# Shaping a minibinder against an OmpA family protein

The target is an OmpA family protein from Helicobacter saguini, possibly a single domain of it.

Target sequence: MQEYIRANADFIKEHNIESVVLQGNTDEVGSDEYNMALGHKRALSVRDALVIYGLPKSMFSTISYGTHNPTCLEHTKECHAKNRRTEIVEKSN

Starting binder, 90 residues: SIKEKKELIKHNKKFLKAVEKMLENGENIGPDELDPEKFLPTKSKIIKSKDGKLRIRLEFPENPPINLGIIKESLKEELKEQEEELKEMQ

Predicted structure:
């Protein structure tokens, strides 16, 4: 678990990425409001973990999409697992 | 950009109002304290997006209970920081 976070922090440093958006996402199960809150918590948890591994807090923006930005539309366990995600996305400038 | 920051703030303000409404209706779903391991990812994958920019996908095992009171407070703190940053950008 934490191995992945440290590896991601090292990768971000190695590639000189200066700023990112953390996009929190959920599967379709539960209310919209619950899933907005869950996406928010996931994004912040990832941010806080990356900060522990040495990334500056100022490089992060967070947003929750809840259920509204799915990457997989099928109603299967595999598809739900793909949607339960936070994505670290390099900011456009 | 200033535009992107303003839209992020607008989005999060709408979200905060929804959380506050749920709490007023007694809709707090979760324990008084959150188990931090339930909100950490178990998988990581590096993805190249269509525009060539880096995207890292972190996947989570399940949808745990959530304490909306804790979420409200964290969202308020995030909004305060975002509004201060916007003010400094202008």

The binder's second strand pairs with the target's backbone from Arg84 to Glu90. The loop that follows, together with two binder helices, lies against the target helix spanning Glu33 to Arg47.

All structures and binding changes here are computed, with none measured in the lab. Each mutant carries one swap in the binder and is compared with the parent sequence, meaning the best design so far.

## 1. Phe60Gln

Binder loop residue Phe60 rests against target Arg42, Arg84, Arg85 and Thr86, and its backbone hydrogen-bonds to Arg84. In the prediction, the Phe60Gln mutant looks like a wash, so the parent sequence stays.

Glutamine keeps the Arg42 contact and the backbone pairing, and adds hydrogen bonds to Arg42 and Thr86. These may compensate for the lost ring packing.

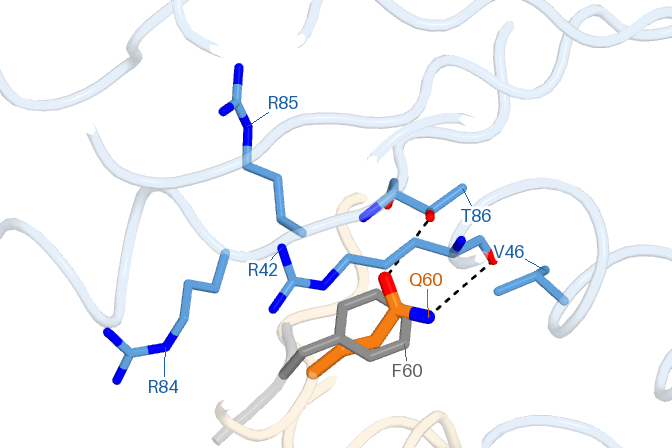
Phe60Gln, with the old side chain gray, the new one orange, and target residues including Arg42, Arg84 and Thr86 blue. The close-ups each come from a single predicted structure, whose polar contacts are dashed; the discussion ignores those that don't recur across predictions.

## 2. Phe60Ile

The same ring, lying against target Arg42 and Arg84 through Thr86, gives way to a branched aliphatic side chain. Predicted affinity for Phe60Ile is compromised, and the swap is dropped.

Isoleucine retains the backbone bonds to Arg84 but lies only against Arg42. It probably gives up the ring's broad contact without offering a side-chain hydrogen bond in return.

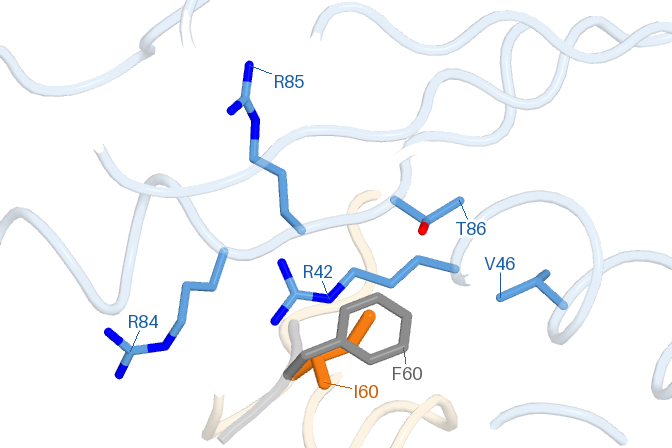
Phe60Ile among target Arg42, Val46, Arg84, Arg85 and Thr86.

## 3. Thr42Val

Thr42, in the binder's first strand, only grazes target Tyr4. The Thr42Val mutant is predicted to bind about as strongly as the parent sequence and is not kept.

Valine hydrogen-bonds to Tyr4 through its backbone, while binder Arg57 and Asn63 lose hydrogen bonds elsewhere. The threonine hydroxyl seems dispensable.

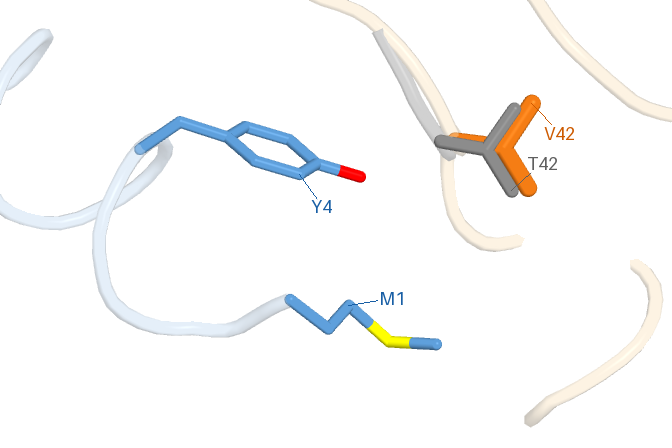
Thr42Val with target Met1 and Tyr4.

## 4. Leu54Ser

Leu54, in the binder's second strand, contacts target Phe11 and Ile17 and pairs with the backbone of Glu90. In the Leu54Ser mutant, the modelled interaction is preserved overall, and with no gain, leucine stays.

Serine retains only the Phe11 contact, and its strand neighbours lose hydrogen bonds too. New contacts from the binder loop to target Val46 and Asn35 may compensate, or this end of the strand may contribute little.

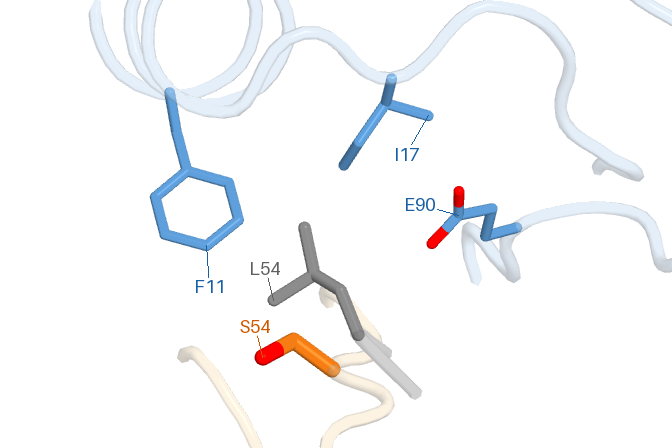
Leu54Ser beside target Phe11, Ile17 and Glu90.

## 5. Lys53Asn

On the same binder strand, Lys53 touches and hydrogen-bonds to target Ser92. Against this target, Lys53Asn is computed to be about as good a binder as the parent sequence, which stands.

The shorter asparagine merely brushes target Glu90, and binder Leu54 loses its hold on Ile17 and Glu90. This end of the strand again appears to tolerate loosening.

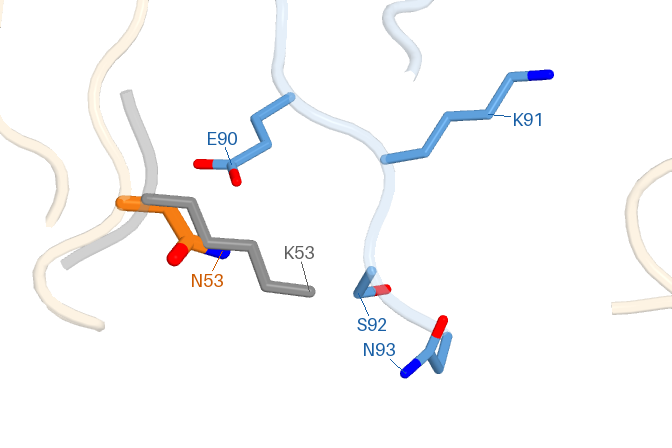
Lys53Asn near target Glu90, Lys91, Ser92 and Asn93.

## 6. Leu34Phe

Leu34 sits in a binder loop with no lasting contact to the target. With Leu34Phe, binding is expected to stay level, so the swap is left behind.

The larger ring reaches target Lys41. Leaning on a flexible lysine probably buries too little surface to matter.

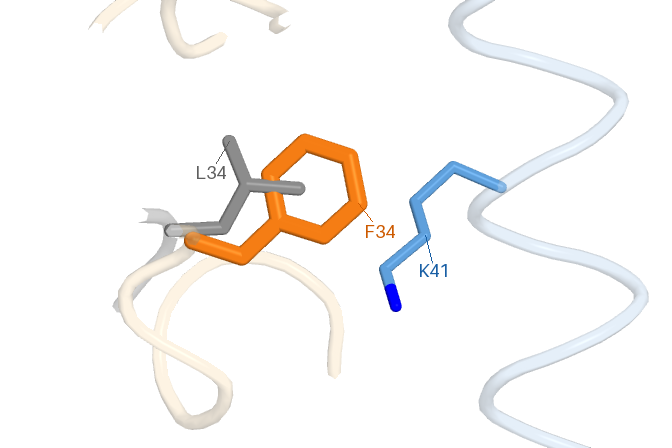
Leu34Phe with target Lys41.

## 7. Arg55Lys

Binder strand residue Arg55 forms a salt bridge with target Glu87, touches Val89 and hydrogen-bonds to Gln23. As modelled, the Arg55Lys mutant looks like a draw, and arginine remains.

Lysine loses the Gln23 bond but keeps the rest. A long, positively charged side chain seems sufficient here.

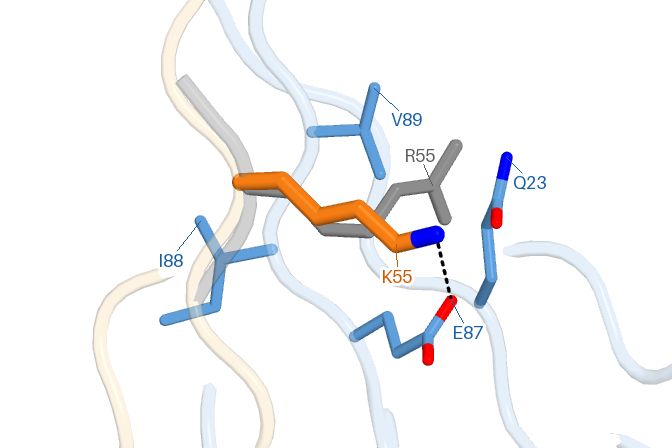
Arg55Lys beside target Gln23, Glu87, Ile88 and Val89.

## 8. Ile66Val

Binder loop residue Ile66 nestles against Tyr34, Ala37 and Leu38 on the target helix. Predicted affinity for Ile66Val is improved, and this mutant becomes the parent sequence.

Valine touches the same residues, and farther away binder Lys53 gains contact with target Glu90. Being one carbon smaller, valine may fit the helix surface more comfortably, though the contacts do not clearly explain the gain.

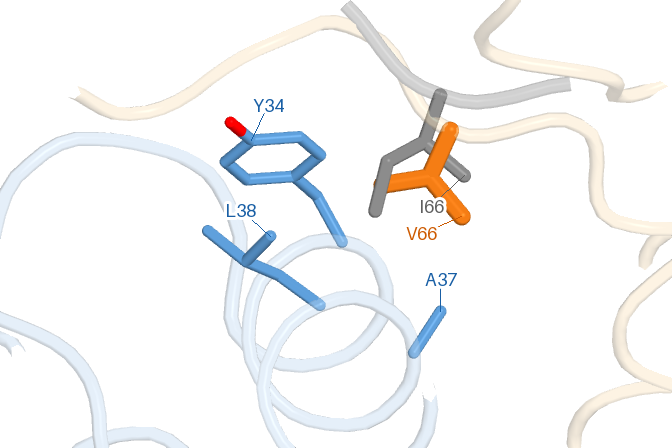
Ile66Val against target Tyr34, Ala37 and Leu38.

## 9. Leu75Ile

Leu75, in the binder's second helix, leans on target His40. The Leu75Ile mutant is predicted to bind about as tightly as the parent sequence and is set aside.

Isoleucine also meets His40, although binder Glu77 loses a salt bridge to target Lys57. Either hydrophobic shape apparently serves against the histidine.

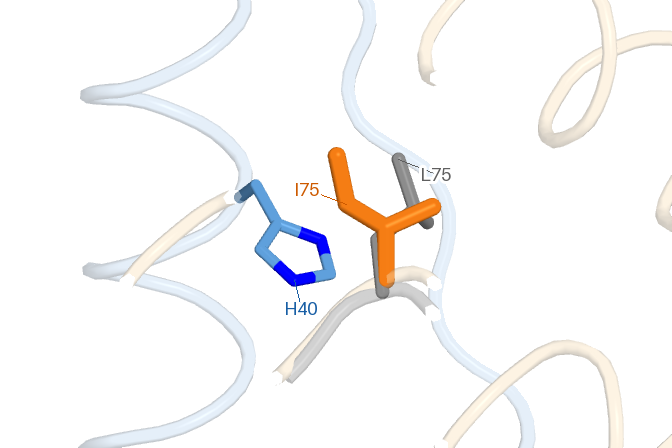
Leu75Ile beside target His40.

## 10. Glu78Gln

On the same binder helix, Glu78 makes a salt bridge with target Arg47, and both touches and hydrogen-bonds to Thr62. In the Glu78Gln mutant, the computed interaction holds steady, and glutamate is retained.

The neutral amide gives up the salt bridge but still hydrogen-bonds to Thr62. The charge pair may be worth little, as is common where water competes for both partners.

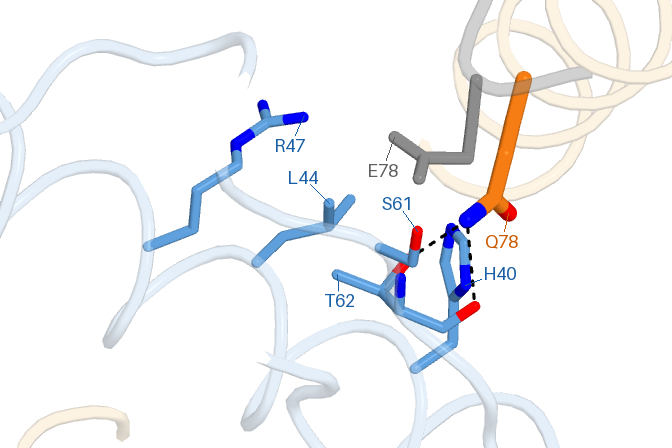
Glu78Gln with target residues including Arg47 and Thr62.

## 11. Lys53Glu

Binder Lys53 now touches target Glu90 and hydrogen-bonds to Ser92, and this swap reverses its charge. For this target, Lys53Glu is a predicted match for the parent sequence, which is unchanged.

Glutamate makes no persistent contact. Together with the asparagine result, this suggests that the lysine's contacts add little.

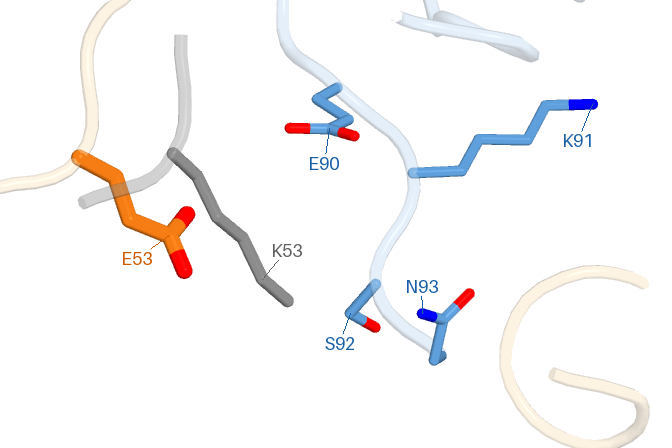
Lys53Glu near target Glu90, Lys91, Ser92 and Asn93.

## 12. Phe60Lys

Here a flexible, positively charged chain replaces the binder ring that contacts target Arg42, Arg84, Arg85 and Thr86. With Phe60Lys, binding is expected to decrease relative to the parent sequence, so the swap is discarded.

Lysine keeps only the backbone pairing with Arg84, and binder Asn63 comes away from target Tyr34 and Leu38. Lost packing and repulsion from the nearby arginines are the likely causes, outweighing new contacts by binder Leu40 and Leu58.

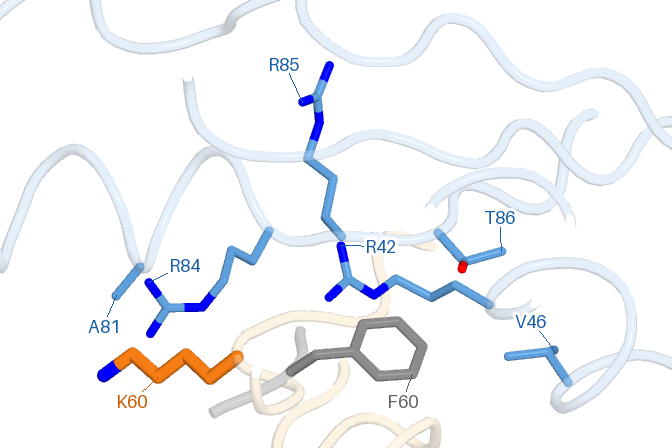
Phe60Lys among target residues including Arg42, Arg84, Arg85 and Thr86.

## 13. Glu4Asn

Glu4, early in the binder's first helix, hardly reaches target Ser92. The Glu4Asn mutant looks like a wash in the prediction and is not carried forward.

Asparagine finds no regular partner on the target. The position is probably too peripheral for this swap to register.

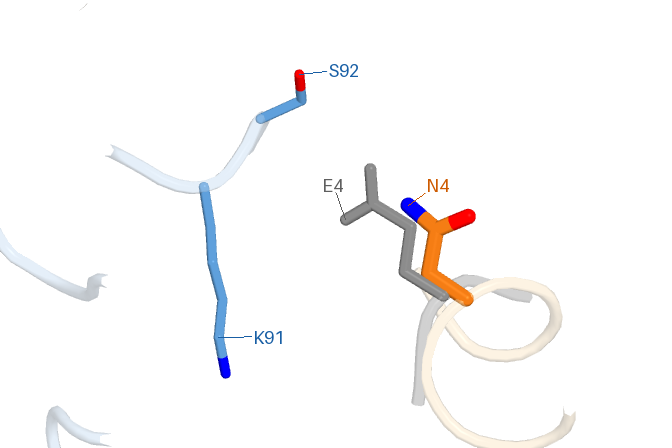
Glu4Asn with target Lys91 and Ser92.

## 14. Leu34Asp

Binder Leu34, which has no settled target contact, is exchanged for a short acidic residue. Predicted affinity for Leu34Asp is essentially unaltered, and leucine stays.

Aspartate lies against target Lys41 and forms a salt bridge with it, while the bridge from binder Glu77 to target Lys57 disappears. Since neither a ring nor a complementary charge helps, reaching Lys41 from here seems to offer little.

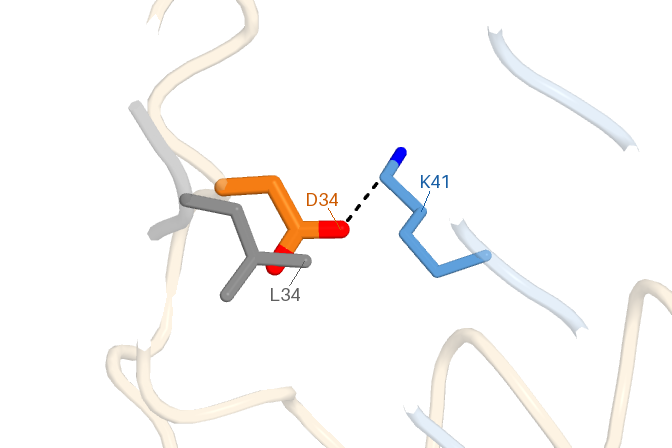
Leu34Asp with target Lys41.

## 15. Ile29Pro

Binder loop residue Ile29 rests on target Tyr34. The Ile29Pro mutant is modelled as binding about as strongly as the parent sequence and is not adopted.

Proline only skims Tyr34, while binder Leu34 picks up target Lys41. Other binder residues, including Val66, also cover Tyr34, which may make the isoleucine contact redundant.

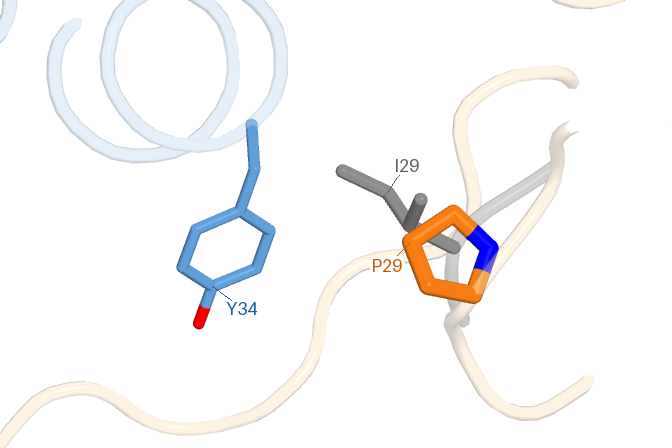
Ile29Pro beside target Tyr34.

## 16. Glu85Asp

Glu85, late in the binder's second helix, has only a glancing contact with target Ser58. In the Glu85Asp mutant, the predicted interaction is maintained, and the parent sequence stands.

The shorter acid makes no sustained contact, while binder Pro41 gains contact with target Tyr4. There was probably little to lose at this edge of the site.

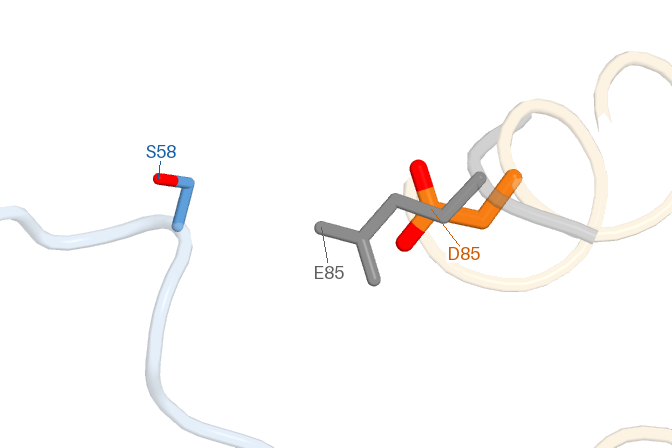
Glu85Asp with target Ser58.

## 17. Phe60Tyr

This swap adds a hydroxyl to the binder ring lying against target Arg42, Arg84, Arg85 and Thr86. Against this target, Phe60Tyr is predicted to be a better binder than the parent sequence, and it is kept.

Tyrosine preserves the ring contacts and backbone bonds and adds a hydrogen bond to Thr86. Binder Leu40, Leu58 and Asn63 gain contacts, while Val66 loses target Ala37 and Glu77 loses its salt bridge. The benefit plausibly comes from combining phenylalanine's packing with the kind of polar bond that glutamine offers.

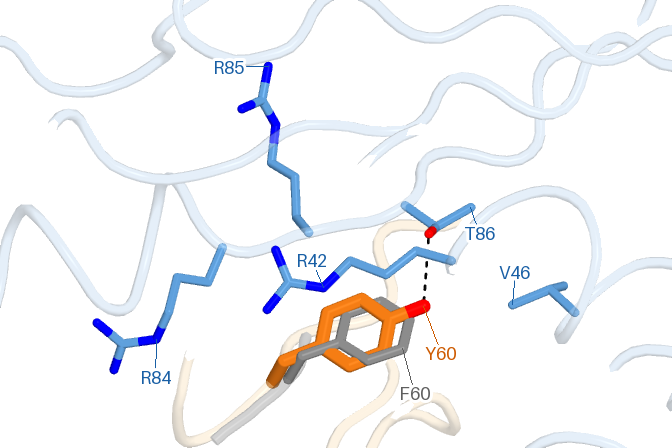
Phe60Tyr among target Arg42, Val46, Arg84, Arg85 and Thr86.

## What this target wants from a binder

The best design overall is Ile66Val/Phe60Tyr. It is predicted to bind better than the starting design, with moderate confidence in the modelled interface.

Final binder: SIKEKKELIKHNKKFLKAVEKMLENGENIGPDELDPEKFLPTKSKIIKSKDGKLRIRLEYPENPPVNLGIIKESLKEELKEQEEELKEMQ

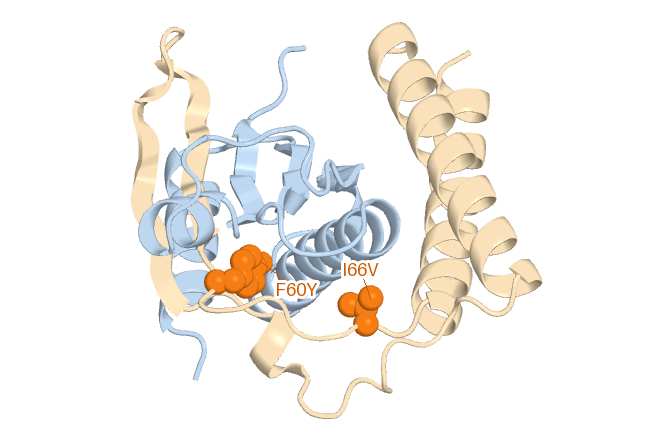
The final complex, with the target pale blue, the binder pale orange, and the Ile66Val/Phe60Tyr side chains as orange spheres.

The predictions favor a binder strand that pairs with the target's backbone, with hydrophobic Ile56 and Leu58 against target Ile88 and positive side chains at 55 and 57 facing Glu87. Binder Phe15, Phe39, Asn63, Ile71 and Leu75 cover the target helix. Of these positions only 55 and 75 are varied, and both accept a conservative swap, so the others' roles rest on modelled contacts alone.

The clearest preferences lie in the binder loop after the strand. At position 60, the predictions favor an aromatic ring that can lie against the target's arginines and also hydrogen-bond to Thr86. Glutamine is tolerated there, while isoleucine and positively charged lysine are best avoided. At position 66, they favor the smaller valine over isoleucine against target Tyr34 and Leu38.

The swaps tried at binder positions 4, 29, 34, 42, 53, 54, 78 and 85 leave predicted binding about level, even when a salt bridge is made or broken. The predictions therefore favor refining the loop's fit at 60 and 66 over adding contacts around the rim.